The target is a tRNA methyltransferase from Phytoplasma. Its site is a largely aromatic surface where a helix lies beside a β-strand.

Target sequence: MKRIPFIASLTKGYNTVLDIGTDHGLVLKKAFQKGYIQKAIASDLRSKPLLQSQKNLQNYPVTFYLSDGFAKIDQDFDLALICGLGTHTIIKILEQAPNKSKHFVLGAQSKQKYLKQWLSENHFTTLAEYYLFDKFFYSFLKITGIN

Starting nanobody: EVQLVESGGGLVQPGGSLRLSCAASGFTFDDLYYIHWVRRAPGKGEELVARIDLKTGSTYYADSVKGRFTISADISKNTAYLQMNSLRVEDTAVYYCARFRAIYDPEFEVYIEAHWGQGTLVTVSS

This is the structural model for those sequences.
């Protein structure tokens, strides 16, 4: 499974990484194990996955939020990961972003063309687009916007 | 403007053959890019079927199609092909031609600068 370590590799060069929808926290765990990041913020809407992430990340400097996107998050970040989610959900999360000029990595499960159109119409700039092959293609967008 | 146009899809019986074509415009096949054939079956992700390095002629095939499918390119016609033999019901999908530029990475197979065609439907049914 190359998707988790690849997403983690995209955190290299950032100090504080927010993982929205962290699930079991495996992306952040890999990023810490590789020494890519200094601290992290982990959030999920669902309490059971977030509890598992707390166990998986217990030895790392991570703050945890049970949050719908950015709603409950009151810490600053350098990069936000918004991966493994549907395009509608990604859009709603981006609309909540307290500072759209930060960097974001998006990994939409579907409707990538619609997401790109929405990003362009909402003044986000694509900094990079990656396609990872691991039996299937996974697409990721690194973006930044304007407040 | 880079454009890729697929053709040659259709309805075929199991065991049959089809040849897909991918006509390129806005670039020439002597560039340092890869041409991929990618398929999407209903409710499934985008599976890499085959790719060809246009500079070296090196090829790759998914295990599911190895020995049955052949990718090739005709630089003089600016066209890539996918010869599909011994077709099975599970080969039913929309087939896309795509142009990618690979970046070197020791751990990951990563591509950038994707251009996709519109797709051609292949249906394999008795």
């Amino acid at each position: 499974m190359k998707r988790i370590p690849f997403i983690a590799s995209l955190t290299k060069g950032y100090n504080t990484v927010l993982d929205i929808g962290t699930d079991h926290g495996l992306v952040l765990k890999k990023a810490f194990q590789k020494g890519y990041i200094q601290k992290a913020i982990a959030s999920d809407l669902r309490s059971k996955p977030l509890l598992q992430s707390q166990k998986n990340l217990q030895n790392y400097p991570v703050t945890f939020y049970l949050s719908d996107g950015f709603a409950k998050i009151d810490q600053d970040f350098d990069l936000a990961l918004i991966c493994g989610l549907g395009t509608h959900t990604i859009i709603k999360i981006l609309e909540q972003a307290p500072n759209k000029s930060k960097h974001f990595v998006l990994g939409a499960q579907s409707k990538q063309k619609y997401l790109k159109q929405w990003l362009s119409e909402n003044h986000f700039t694509t900094l990079a687009e990656y396609y990872l092959f691991d039996k299937f293609f996974y697409s990721f967008l690194k973006i930044t916007g304007i407040n | 403007e880079v454009q890729l146009v697929e053709s040659g899809g259709g309805l075929v019986q199991p065991g049959g053959s089809l040849r897909l074509s991918c006509a390129a415009s806005g670039f020439t096949f002597d560039d340092l890019y890869y041409i991929h054939w990618v398929r999407r079956a209903p409710g499934k992700g985008e599976e890499l079927v085959a790719r060809i390095d246009l500079k070296t002629g090196s090829t790759y095939y998914a295990d599911s199609v190895k020995g049955r499918f052949t990718i090739s390119a005709d630089i003089s016609k600016n066209t890539a092909y996918l010869q599909m033999n011994s077709l099975r019901v599970e080969d039913t999908a929309v087939y896309y031609c795509a142009r990618f530029r690979a970046i070197y990475d020791p751990e990951f197979e990563v591509y950038i600068e994707a251009h996709w065609g519109q797709g051609t439907l292949v249906t394999v049914s008795s």

Numbering runs sequentially along each chain and follows no antibody scheme. The target helix carries Lys2, Pro5, Phe6 and Ser9, and the strand includes Glu129 through Phe133, with Phe137 nearby. The starting nanobody meets both with CDR3, supported by CDR1, CDR2 and framework residues. All structures and binding outcomes here are computed predictions, not measurements. Each mutant is made from, and compared with, the template, meaning the best design so far.

Phe100Met changes a CDR3 residue that rests against target Tyr131. The mutant is predicted to bind more tightly and becomes the template. Met100 contacts target Phe137 instead, and its flexible chain may fit among the target's rings more easily than another ring does.

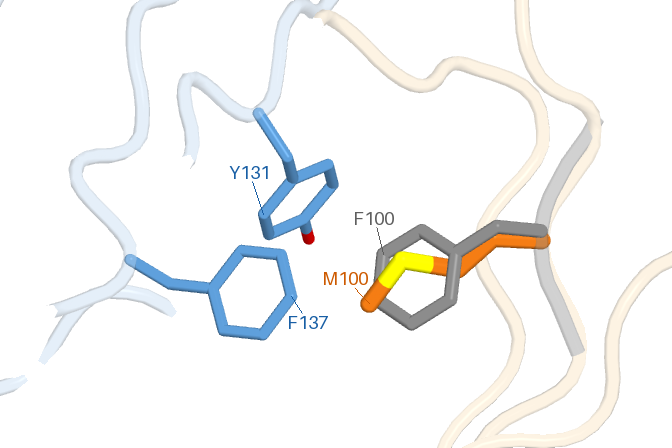
Phe100Met beside target Tyr131 and Phe137, with the old side chain gray, the new one orange and target residues blue. In every panel, a dashed line is a polar contact in that particular model; the text counts only contacts that most of the models share.

Val110Leu + Ala114Leu enlarges two side chains, the first touching target Phe6 and Tyr130, the second target Tyr131. Modelled affinity comes out behind the template's. The binder shifts, and Leu110 only grazes target Leu132 and Phe133. New contacts appear, including a backbone hydrogen bond from Leu114 to target Glu129, but framework contacts with target Phe133 and Phe137 are lost. The added bulk may displace the binder.

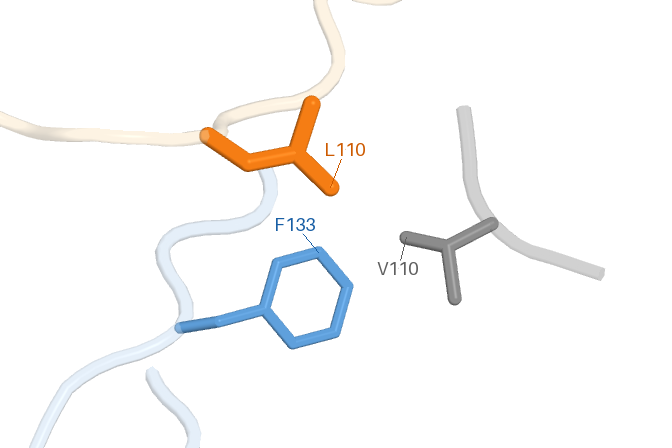
Val110Leu near target Phe133, with the old binder laid onto the new pose.

Met100Gly removes the side chain lying against target Phe137. This mutant is expected to bind far less tightly than the template. It has no reliable placement, plausibly because glycine gives up nonpolar contact and loosens the base of CDR3.

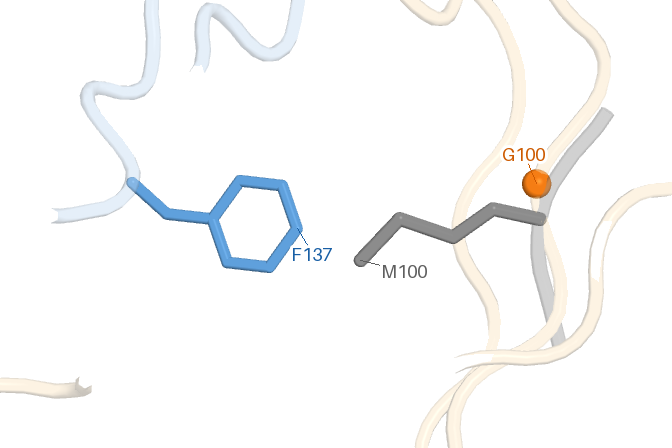
Met100Gly beside target Phe137.

Met100Phe + Glu107Asp + Phe108Tyr alters three contacts: Met100 with target Phe137, Glu107 through a backbone hydrogen bond with target Lys2, and Phe108 with target Lys2, Pro5, Phe6 and Leu132. All told, predicted binding is weaker. Phe100 touches target Tyr131 and Phe137, Asp107 has no lasting partner, and Tyr108 keeps only target Pro5 and Phe6. Reduced contact with the helix may contribute, as may the reversal at 100.

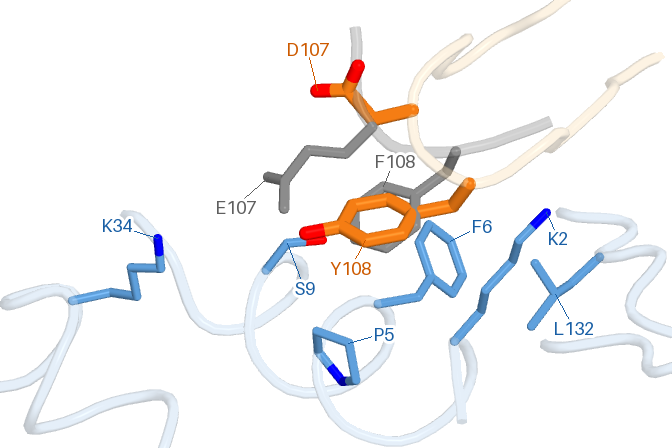
Phe108Tyr and Glu107Asp among target Lys2, Pro5, Phe6, Lys34 and Leu132.

Phe108Met + Val110Leu replaces both the ring on the target helix and the valine against target Phe6 and Tyr130. This form is computed to grip far less tightly, and no dependable complex emerges. Loss of the flat ring, crowding at 110, or both could be responsible.

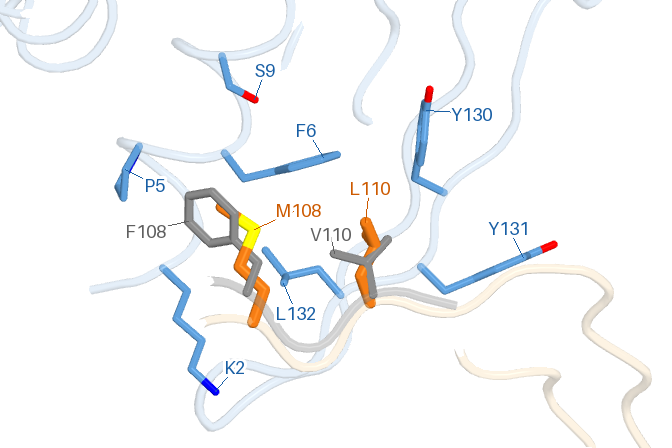
Phe108Met and Val110Leu near target Pro5, Phe6, Tyr130 and Leu132.

Met100Leu + Phe108Val + Glu109Tyr changes the residues on target Phe137 and the helix, along with Glu109, which touches target Phe133 and pairs with its backbone. Introducing these mutations sharply lowers predicted affinity. The binder's position becomes uncertain. Valine may be too small to cover the helix, though its effect cannot be separated from the others.

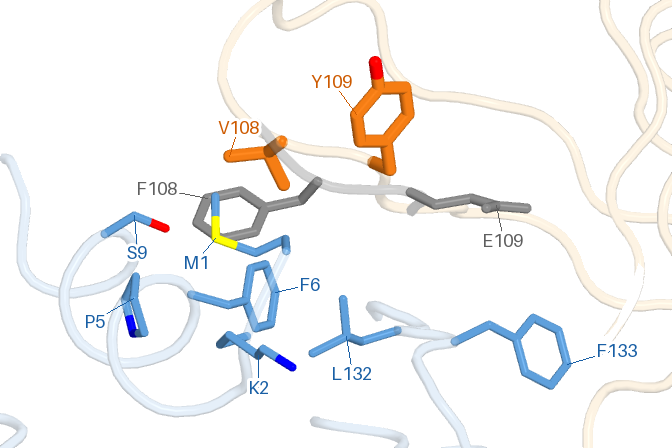
Phe108Val and Glu109Tyr near target Lys2, Pro5, Phe6, Leu132 and Phe133.

Glu107Arg + Val110Ile reverses the charge of the residue bonded to target Lys2 and adds a carbon against target Phe6 and Tyr130. Predicted binding is about the same, so the template stays. Both positions keep their contacts, and hydrogen bonds form from Arg107 to target Tyr36 and from Trp116 to target Tyr131. The contacts do not explain why these bring no gain.

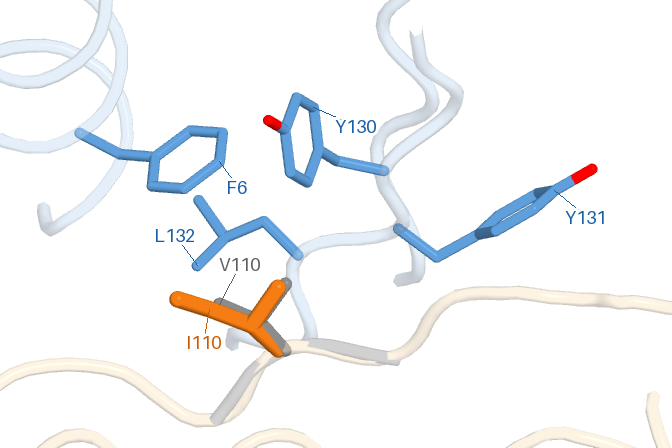
Val110Ile beside target Phe6, Tyr130, Tyr131 and Leu132.

Glu107Asp + Glu109Val + Val110Ala shortens three residues, which meet target Lys2, Phe133, and the Phe6 and Tyr130 pair, respectively. Computed affinity comes out ahead, and all three mutations join the template. Asp107 rests on target Pro5 and forms a salt bridge with target Lys34. Val109 loses the backbone bond and merely brushes target Leu132, while Ala110 retains target Phe6. Binder His36 and Met100 gain target Phe133, and Glu46 replaces Val38, Leu48 and Met100 on target Phe137. Shorter side chains may let the loop seat better, but no single mutation earns the credit, and Asp107 made no such bridge in its earlier setting.

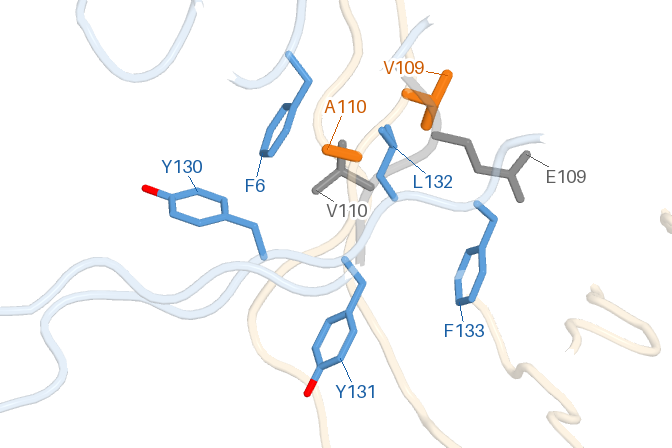
Val110Ala and Glu109Val beside target Phe6 and Tyr130 through Phe133.

Arg51Ile + Asp107Phe + Phe108Leu replaces a CDR2 residue that skims target Phe133, the partner of target Lys34, and the ring on target Pro5, Phe6 and Ser9. The mutant is expected to bind much less tightly than the template. It cannot be placed with confidence, perhaps because the charge pair and the ring at 108 disappear together.

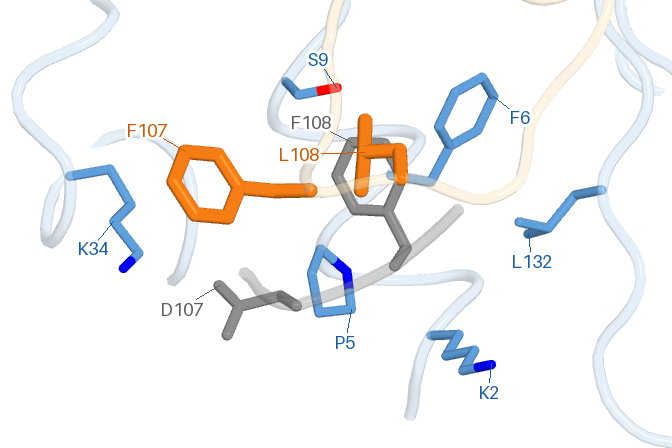
Phe108Leu and Asp107Phe near target Pro5, Phe6, Ser9 and Lys34.

Ile103Val + Tyr111Arg + Glu113Arg acts along the strand. Ile103 touches target Tyr130, Tyr111 pairs with the backbone of target Tyr131 and leans on target Phe133, and Glu113 hardly reaches target Glu129. Overall, modelled binding is far weaker, with no settled arrangement. Two arginines may suit this aromatic surface poorly, and trimming Ile103 could also cost contact.

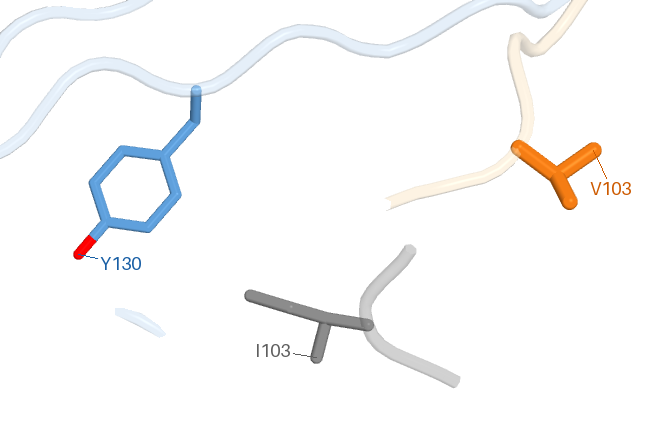
Ile103Val beside target Tyr130, with the mutant laid onto the template's pose.

Ala110Ser adds a hydroxyl to the methyl group touching target Phe6. The predicted grip is much looser. Ser110 still meets that ring, and Ile103 loses target Tyr130 while a few contacts form elsewhere. These changes hardly explain so large a drop, which may reflect the cost of burying a hydroxyl without a partner.

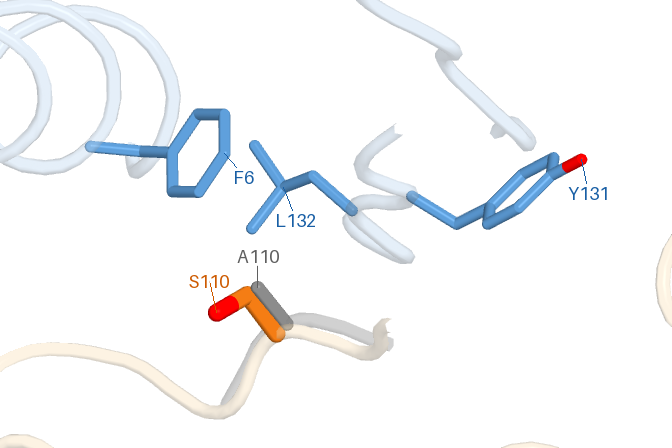
Ala110Ser beside target Phe6, Tyr131 and Leu132.

Ala110Trp puts a double ring at the same contact with target Phe6. The mutation greatly lowers computed affinity and leaves no trustworthy pose. Tryptophan probably exceeds the room between helix and strand.

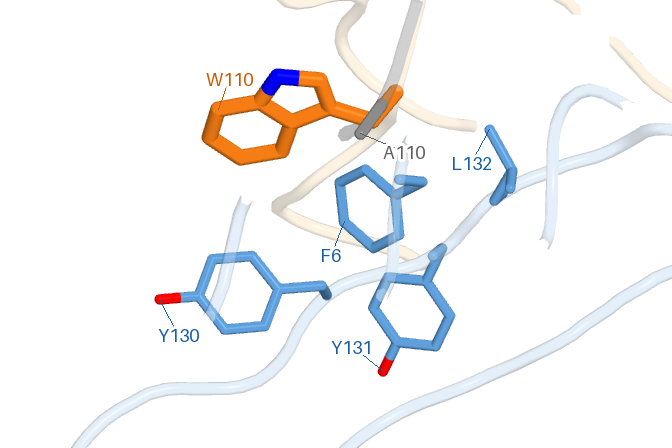
Ala110Trp beside target Phe6, Tyr130, Tyr131 and Leu132.

Tyr104Arg + Glu113Leu changes a tyrosine with no persistent target contact and the glutamate grazing target Glu129. The prediction is looser binding than the template's. Leu113 forms a backbone hydrogen bond with target Glu129 and lies against it and target Tyr131. Arg104 stays off the target, while contacts around target Phe133 and Phe137 reshuffle, with Met100 losing the former. That rearrangement may outweigh the new strand contacts.

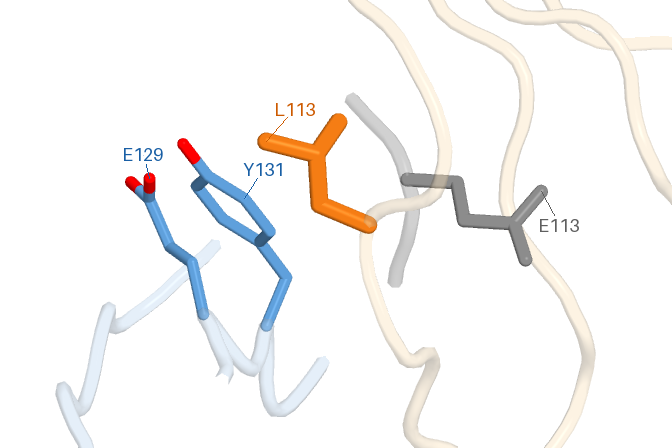
Glu113Leu beside target Glu129 and Tyr131.

Met100Ile puts a branched side chain where methionine touches target Tyr131 and Phe133. Modelled affinity falls far behind the template's, and no convincing complex forms. Isoleucine is similarly nonpolar, so reach and shape probably matter here.

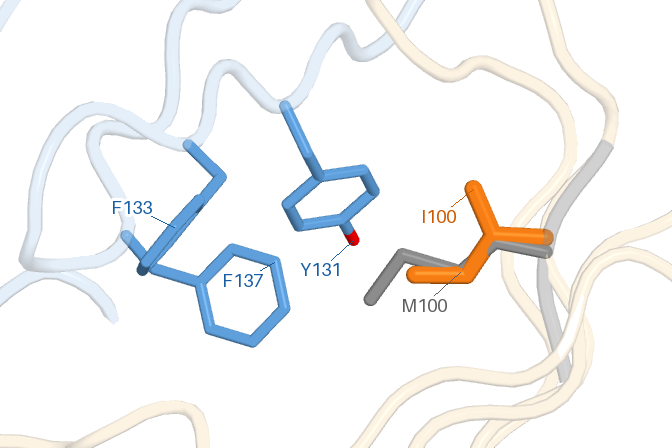
Met100Ile among target Tyr131, Phe133 and Phe137.

Asp105Gly + Glu113Leu removes a side chain with no stable target contact and again replaces the glutamate near target Glu129. This mutant is expected to bind more tightly and becomes the template. Leu113 repeats its backbone bond and its contacts with target Glu129 and Tyr131. Val38 regains target Phe137 and Phe108 regains target Lys2, while the Asp107 salt bridge goes, as do the contacts of Ala114 with target Tyr131 and Trp116 with target Phe137. Since Leu113 also appears in a less favored mutant, its companion seems to matter. Glycine may let the loop turn more easily, but neither mutation is tested alone.

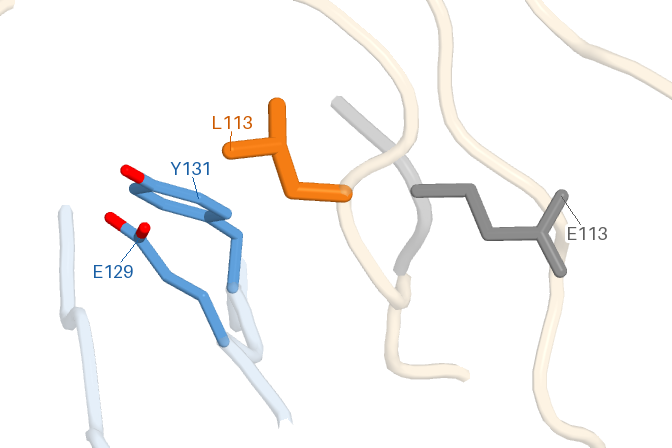
Glu113Leu with target Glu129 and Tyr131.

The best design overall carries Phe100Met + Asp105Gly + Glu107Asp + Glu109Val + Val110Ala + Glu113Leu. It is predicted to bind far better than the starting nanobody, with a confidently modelled interface.

Final sequence: EVQLVESGGGLVQPGGSLRLSCAASGFTFDDLYYIHWVRRAPGKGEELVARIDLKTGSTYYADSVKGRFTISADISKNTAYLQMNSLRVEDTAVYYCARMRAIYGPDFVAYILAHWGQGTLVTVSS

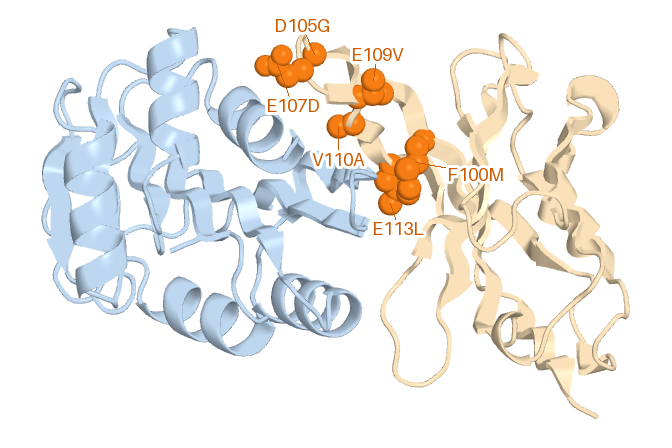
The final complex, with the target pale blue, the binder pale orange and side chains that differ from the start as orange spheres.

The predictions favor a CDR3 that pairs with the target strand while covering the helix. Binder Tyr111 and Leu113 bond to the backbones of target Tyr131 and Glu129, with Leu113 favored alongside Gly105. Ile103 and Ile112 cover target Tyr130, and His36, Val38, Glu46, Leu48 and Trp116 add contacts around target Tyr131, Phe133 and Phe137. Position 100 does best with long, flexible methionine and position 110 with a compact nonpolar side chain. Phenylalanine is worth keeping at 108, since every mutant replacing it fares worse, although each carries other mutations. Asp107 and Val109 are favored together with Ala110, and the salt bridge to target Lys34 appears dispensable. The predictions argue most directly against glycine or isoleucine at 100 and serine or tryptophan at 110, and more tentatively against leucine at 110 and arginines at 104, 111 and 113.